The target is a tetratricopeptide repeat protein from Rhodobacterales, or possibly one domain of it, and the binder is a 66-residue minibinder.

Target sequence: MMRRATLHAVLLAACAAASSVDAADPARADALQDLYRQLADPANPDWRRIQSDILREWSLSGSPAMDLLLRRGREALERGDTRAAIEHLTALTDHAPEFAEGWNARATAYFMAGRFGPALADIRRTLQLNPNHFGALTGLGRIFEELGQDERAMAAYRAALAIHPHLDEVRAALERLERKSTGIDL

Starting binder: MKDKSLRELAELYAKDPKSEELKEAAKAYFKKHHPPLYSDDDSEEGDERLMLLLGWFIAAAGLDRR

The predicted pose of the binder on its target:
């Protein structure tokens, strides 16, 4: 259980603006930052393409062998085989520990298996490596909801929406929790 | 209709994430493949939580690009 770690500490780490995307290619890092800027514009009609481009960039480890491990893990996720997914993705995180998407995919597999502790640990690794990972922030909020930690869930969802304001399901979840909290404030 | 794969759900999601067809297919998918995550209450809250999970799973599985 998260004891008294403030959500600000978790979200400040997520908002440190330090990108952990492969800095060996500055032009690629600059292009990714521009995609984040465009995604954050709530009026941008092209956000689906921008999201797709971001997700593609997150999926590229710089190593064909590690990209294969990610693909195998994702294929296992697609068929609901969480054991196989965890096996492939553990190999990936062991061999490419600086590759944020490996940790995110394994967190998803752990969550599918109902293993929220390991899922949370992997989400923390994801956000340390990629503070802009709106998918991991969504998962973080969902885990906090499972744990009954609604204030932390809301903060995670707000951080996700600050990056990606077009996530309607996340907005609906945040608004539901806010209504619940407002009813309690009396 | 109740036997849709995650890839097929991703196709419906891209077409209309609020459709009743998607919602019913998603409930069946979670009931079959992720029972601990499935709630058998027909609450709006339960539906919203499942749809949030679906979006996350689709992206994490790399299915949003097709």
């Amino acid at each position: 259980m998260m004891r008294r770690a403030t959500l600000h500490a978790v979200l400040l780490a997520a908002c440190a603006a330090a990108s952990s995307v492969d800095a060996a290619d500055p032009a690629r890092a600059d292009a990714l930052q521009d995609l984040y800027r465009q995604l954050a514009d709530p009026a941008n009609p092209d956000w689906r393409r921008i999201q797709s481009d971001i997700l593609r960039e997150w999926s590229l480890s710089g190593s064909p062998a590690m990209d294969l491990l990610l693909r195998r893990g994702r294929e296992a996720l697609e068929r609901g085989d969480t054991r196989a997914a965890i096996e492939h993705l553990t190999a990936l995180t062991d061999h490419a520990p600086e590759f944020a998407e490996g940790w995110n995919a394994r967190a998803t597999a752990y969550f599918m298996a109902g293993r929220f502790g390991p899922a949370l640990a992997d989400i923390r690794r994801t956000l340390q490596l990629n503070p802009n990972h709106f998918g991991a922030l969504t998962g973080l909020g969902r885990i906090f909801e499972e744990l009954g930690q609604d204030e932390r869930a809301m903060a995670a969802y707000r951080a996700a929406l600050a990056i990606h304001p077009h996530l309607d399901e996340v907005r609906a979840a945040l608004e539901r929790l806010e209504r619940k909290s407002t009813g309690i404030d009396l | 209709m109740k036997d849709k794969s995650l890839r097929e759900l991703a196709e419906l999601y891209a077409k209309d994430p609020k459709s009743e067809e998607l919602k019913e297919a998603a409930k069946a998918y979670f009931k079959k493949h992720h029972p601990p995550l499935y709630s058998d209450d027909d609450s709006e809250e339960g539906d919203e939580r499942l749809m949030l999970l679906l979006g996350w799973f689709i992206a994490a599985a790399g299915l949003d690009r097709r």

The site on the target is mostly helical. Phe111, Met112, Gly135 and Gly139 offer a nonpolar surface, accompanied by charged residues such as Glu78, Arg142, Glu169 and Arg176. Every structure below, and every gain, loss or unchanged result, is a computed estimate rather than a measurement. Each round mutates the best design so far, called the incumbent.

## Round 1: R7K

Arg7, in the binder's first helix, forms a salt bridge with the target's Glu78. What happens with lysine there?

The modelled interaction gets weaker, and the starting design stays. No reliable pose emerges, but since the charge is unchanged, arginine's reach or its forked tip may matter.

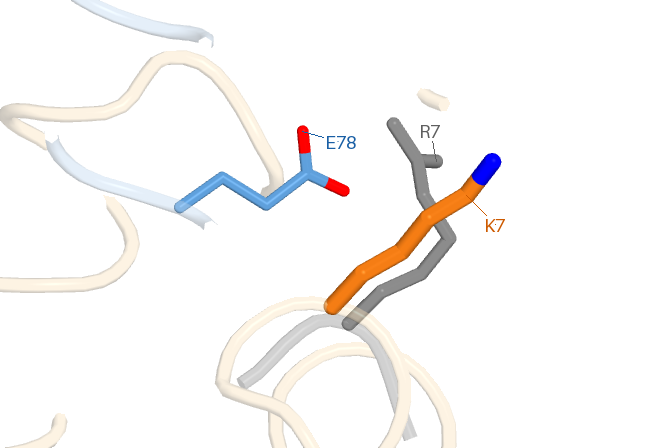
R7K beside target Glu78, with the old side chain in gray, the new one in orange and the target in blue. The close-ups each come from a single predicted structure, whose polar contacts are dashed; some don't hold up in repeat predictions, and the text doesn't count them.

## Round 2: W56Y

Trp56, in the binder's third helix, lies against target Phe111, Ile123, Gly135 and Gly139, and hydrogen-bonds to the Gly135 backbone. How does tyrosine compare?

It is predicted to bind worse and is dropped. Its placement is uncertain, though a single ring probably covers less of the surface that the glycines leave open.

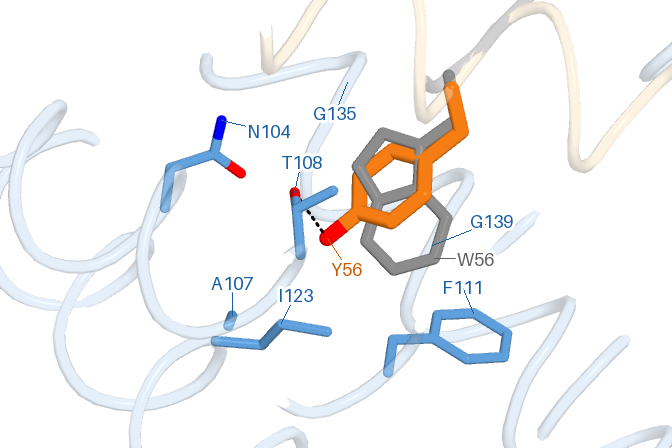
W56Y among target residues including Phe111, Ile123, Gly135 and Gly139.

## Round 3: H34Y

The binder's His34 sits in a loop and touches target Met112. What does tyrosine do here?

Predicted binding is about the same, so His34 stays. Tyrosine keeps the Met112 contact, reaches target Gly80 and Thr82, and hydrogen-bonds to the backbone of target Leu77. Elsewhere some contacts form while binder Arg7, Leu53 and Phe57 lose some packing, so the changes may cancel.

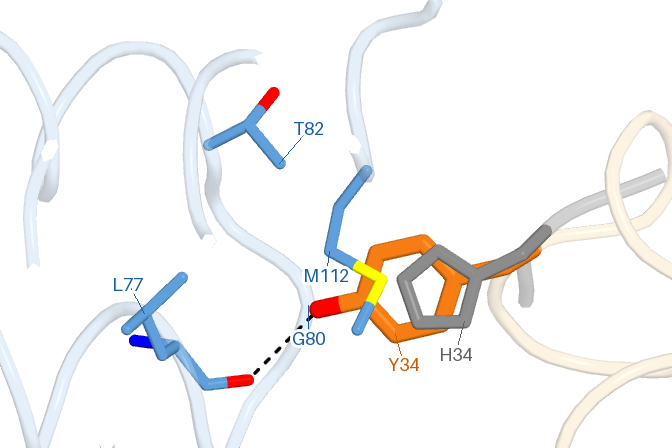
H34Y with target Leu77, Gly80, Thr82 and Met112.

## Round 4: L52M

Leu52, in the binder's third helix, nestles among target Thr138, Arg142, Tyr157, Glu169 and Val170. What if it becomes methionine?

The mutation is expected to reduce affinity and is set aside. The model finds no firm arrangement, but branched leucine may fill this pocket better than a longer, more flexible chain.

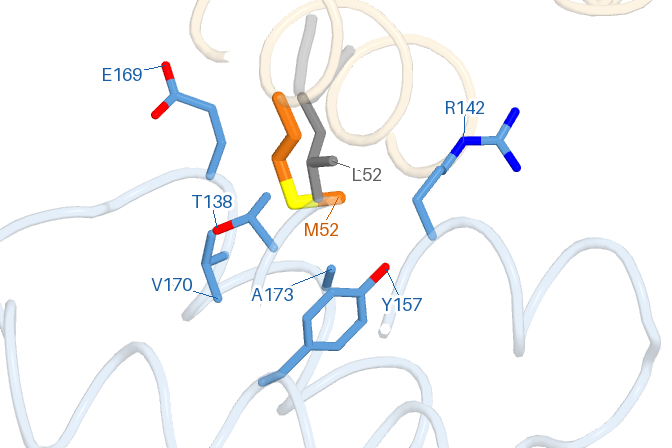
L52M with target Thr138, Arg142, Tyr157, Glu169, Val170 and Ala173.

## Round 5: E48D

On the same helix, binder Glu48 makes a salt bridge with target Arg176. What comes of shortening it to aspartate?

This is predicted to strengthen binding, and the variant becomes the incumbent. The bridge survives, binder Lys18 now touches target Asp168, and binder Leu6 leaves target Glu78. Binder Arg49 and Arg65 also move away from target Arg142 and Arg74, respectively, so reduced repulsion may contribute.

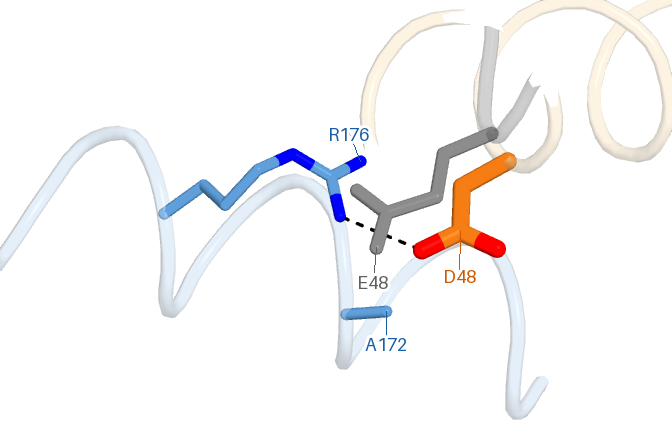
E48D beside target Ala172 and Arg176.

## Round 6: A61K

Ala61, at the end of the binder's third helix, only grazes target Arg74 and Leu77. How does lysine fare?

The modelled interaction gets much weaker, and alanine remains. There is no trustworthy pose to inspect, but a long, positive side chain could crowd this spot or repel Arg74.

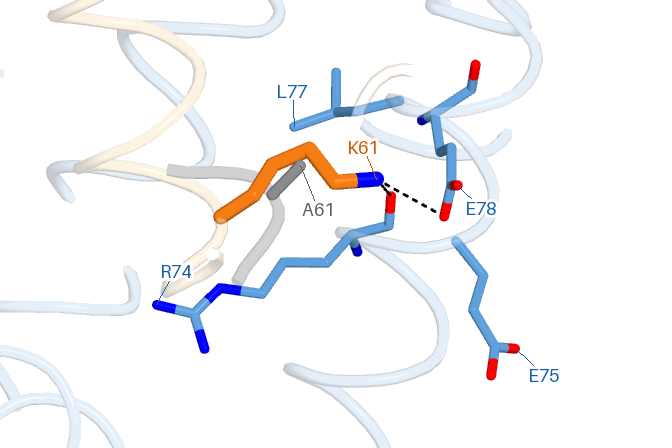
A61K near target Arg74, Glu75, Leu77 and Glu78.

## Round 7: L53Y

Leu53, in the binder's third helix, rests on target Phe111 and Arg142. What is the effect of tyrosine?

Affinity is expected to fall sharply, so the incumbent holds. The binder cannot be placed with confidence, perhaps because the rigid ring needs more room than leucine.

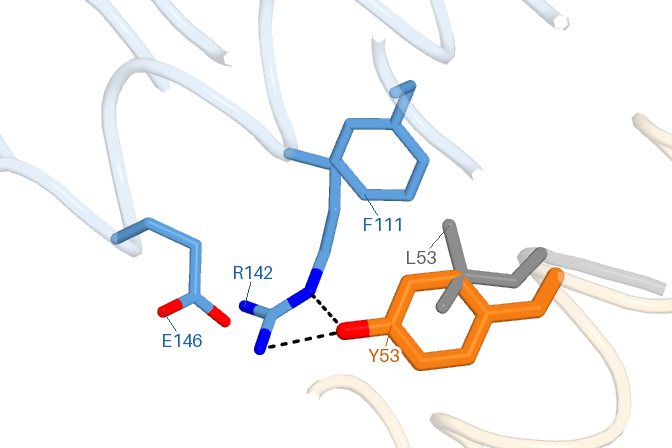
L53Y with target Phe111, Arg142 and Glu146.

## Round 8: R7E

Binder Arg7 pairs with the oppositely charged target Glu78. What follows when glutamate takes its place?

The variant is predicted to bind far worse and is discarded. Glu7 sits close to Glu78, probably turning attraction into repulsion. Together with the lysine result, this suggests that both charge and shape count.

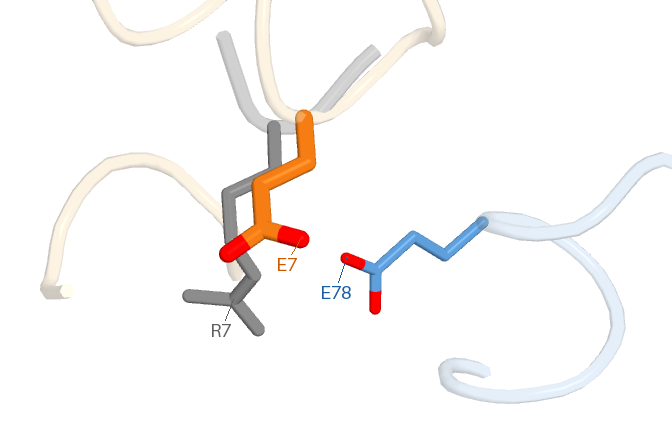
R7E next to target Glu78.

## Round 9: L52Y

Binder Leu52 occupies the pocket that includes target Tyr157 and Val170. How does an aromatic side chain do there?

Tyrosine is predicted to weaken binding greatly, and leucine is kept. No dependable structure results. With methionine also losing, the pocket seems selective for leucine's size and shape.

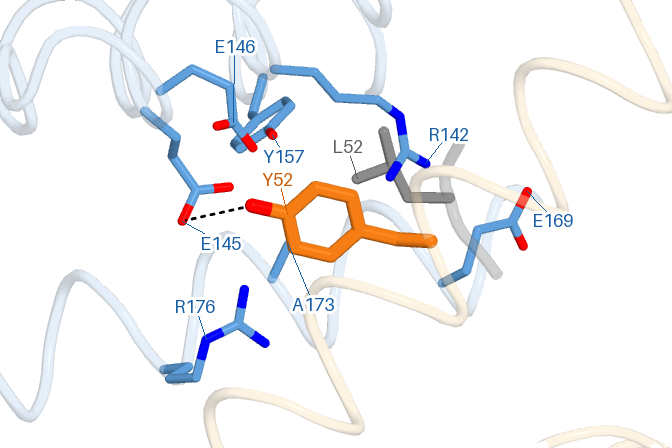
L52Y among target residues including Arg142, Tyr157, Glu169 and Arg176.

## Round 10: D48T+M51R+A60N+G62D

Binder Asp48 bridges to target Arg176, and binder Met51 touches target Glu169. The binder's Ala60 meets target Thr108 and makes a backbone hydrogen bond to target Arg74, which binder Gly62 just brushes. What happens when all four change?

The combination is expected to reduce affinity severely, and none of it is carried forward. The pose is unresolved. Removing the acid at position 48 or enlarging Ala60 could be responsible, but no single mutation can be blamed.

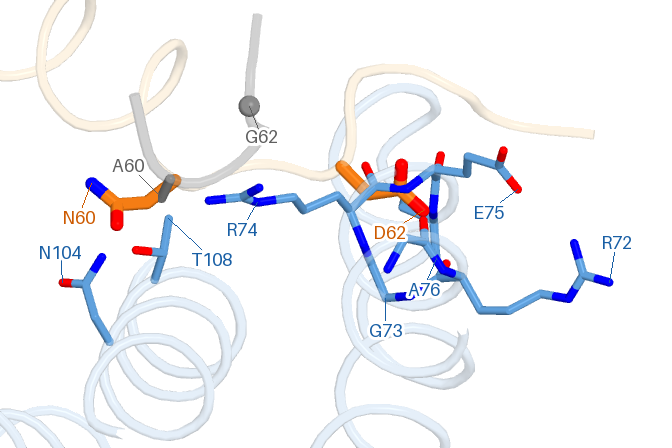
A60N and G62D, with the variant laid onto the earlier design's pose, near target residues including Arg74, Asn104 and Thr108.

## Round 11: L53F

Binder Leu53 still contacts target Phe111 and Arg142. What about phenylalanine, which lacks tyrosine's hydroxyl?

It too is predicted to bind much worse, leaving the incumbent in place. Neither aromatic variant settles into a convincing pose, which points to the ring itself as the likely problem.

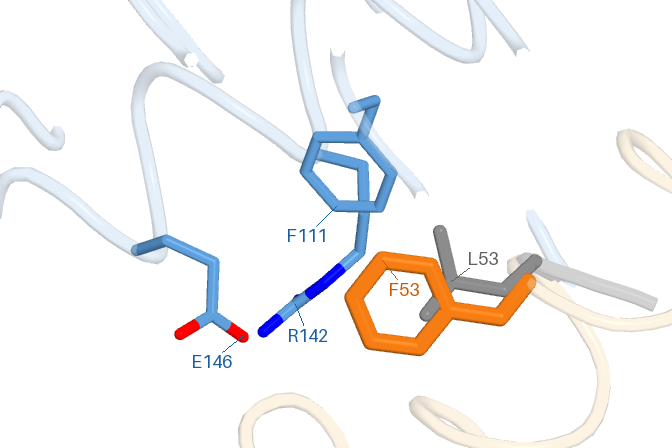
L53F with target Phe111, Arg142 and Glu146.

## Round 12: A60L

Binder Ala60 sets its methyl group against target Thr108 while its backbone bonds to target Arg74. What does the larger leucine bring?

The modelled interaction becomes far weaker, so Ala60 stays. The geometry is uncertain, but the helix may lie too close to the target here to accept more bulk.

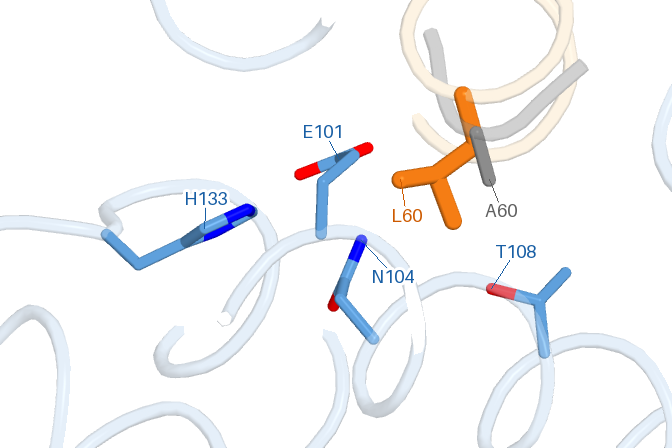
A60L with target Glu101, Asn104, Thr108 and His133.

## Round 13: D41E+S43T+D48E+D64Y

The binder's loop residues Asp41 and Ser43 have no lasting contact with the target. Its Asp48 pairs with target Arg176, and its Asp64, in the tail, touches target Leu55. How do these mutations play out together?

They are expected to enhance affinity, and all four enter the incumbent. Tyr64 lies against target Ser52 and Leu55 and hydrogen-bonds to the backbone of target Arg56. The restored Glu48 touches target Ala172 and keeps its bridge to Arg176, which binder Glu45 now also engages. These contacts may outweigh binder Arg49 and Arg66 approaching target Arg142 and Arg56, though no mutation can be credited alone.

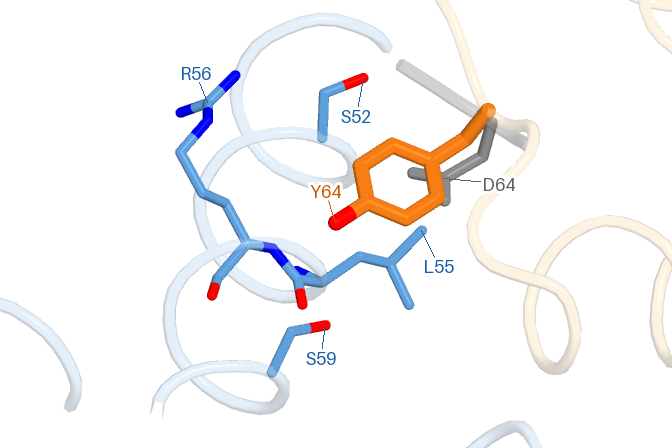
D64Y with target Ser52, Leu55, Arg56 and Ser59.

## Round 14: H34W

In this incumbent, binder His34 touches target Met112 and hydrogen-bonds to its backbone. What does tryptophan change?

It is predicted to weaken binding substantially and is not kept. Trp34 still meets Met112 but loses the hydrogen bond, while binder Trp56 gains contacts with target Asn104, Ala107 and Thr108. Tyrosine was tolerated earlier without that bond, so the contacts do not fully explain the drop.

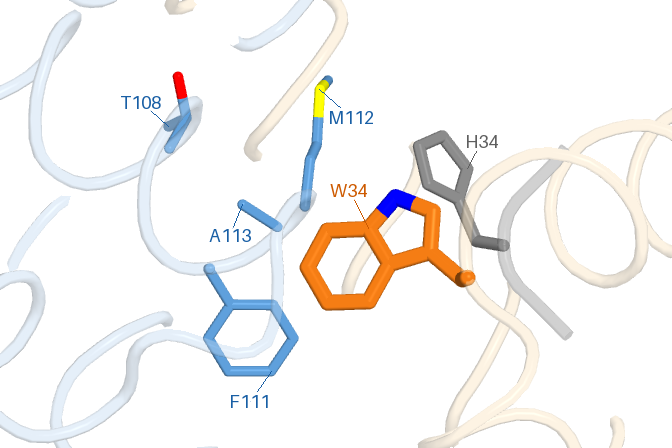
H34W with target Thr108, Phe111, Met112 and Ala113.

## Round 15: G46N

Gly46, in the binder's third helix, makes no persistent contact with the target. What happens with asparagine?

The modelled interaction gets stronger, and G46N is kept. Asn46 has no steady target contact either, so any effect is probably indirect. Binder Arg49 moves away from target Arg176, possibly easing repulsion, and binder Ala59 loses contact with target Leu55. Replacing glycine may also steady the helix.

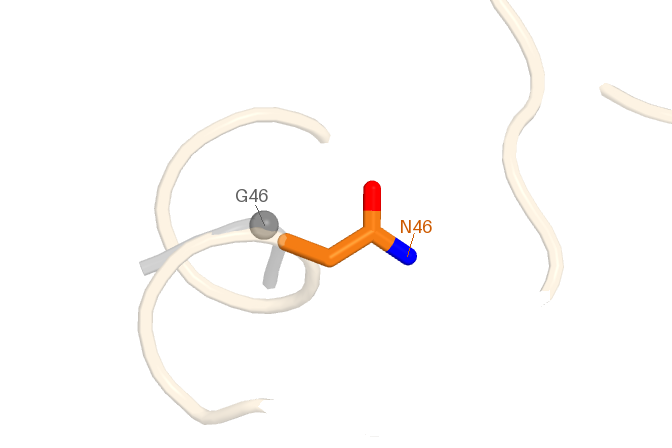
G46N, with no target residue close enough to be drawn.

## What this target wants

The best design overall carries D41E+S43T+G46N+D64Y, with position 48 back at its original glutamate. It has a confidently modelled interface and is predicted to bind far better than the start.

Final binder: MKDKSLRELAELYAKDPKSEELKEAAKAYFKKHHPPLYSDEDTEENDERLMLLLGWFIAAAGLYRR

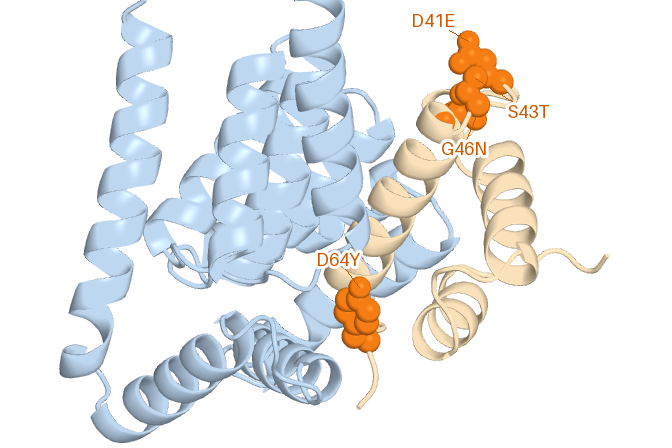
The final complex, with the target in pale blue, the binder in pale orange and side chains that differ from the start as orange spheres.

The predictions favor a closely fitted nonpolar face on the binder's third helix: leucine at 52 by target Tyr157 and Val170, leucine at 53 and tryptophan at 56 against target Phe111, and small alanines at 60 and 61. Binder Phe57 also lies on this face, though it was never varied.

Around that core, they favor arginine at binder position 7 for target Glu78, and an acid at 48, either aspartate or glutamate, for target Arg176. Binder position 34 accepts histidine or tyrosine, and asparagine is preferred to glycine at 46. Tyrosine at 64 is supported only as part of a group.

In the binder, the predictions argue against aromatic rings at 52 or 53, long side chains at 60 or 61, tryptophan at 34 and a negative charge at 7. Even the conservative swaps R7K, L52M and W56Y are expected to cost affinity, so this site appears to need the particular shape of each side chain as well as its general chemistry.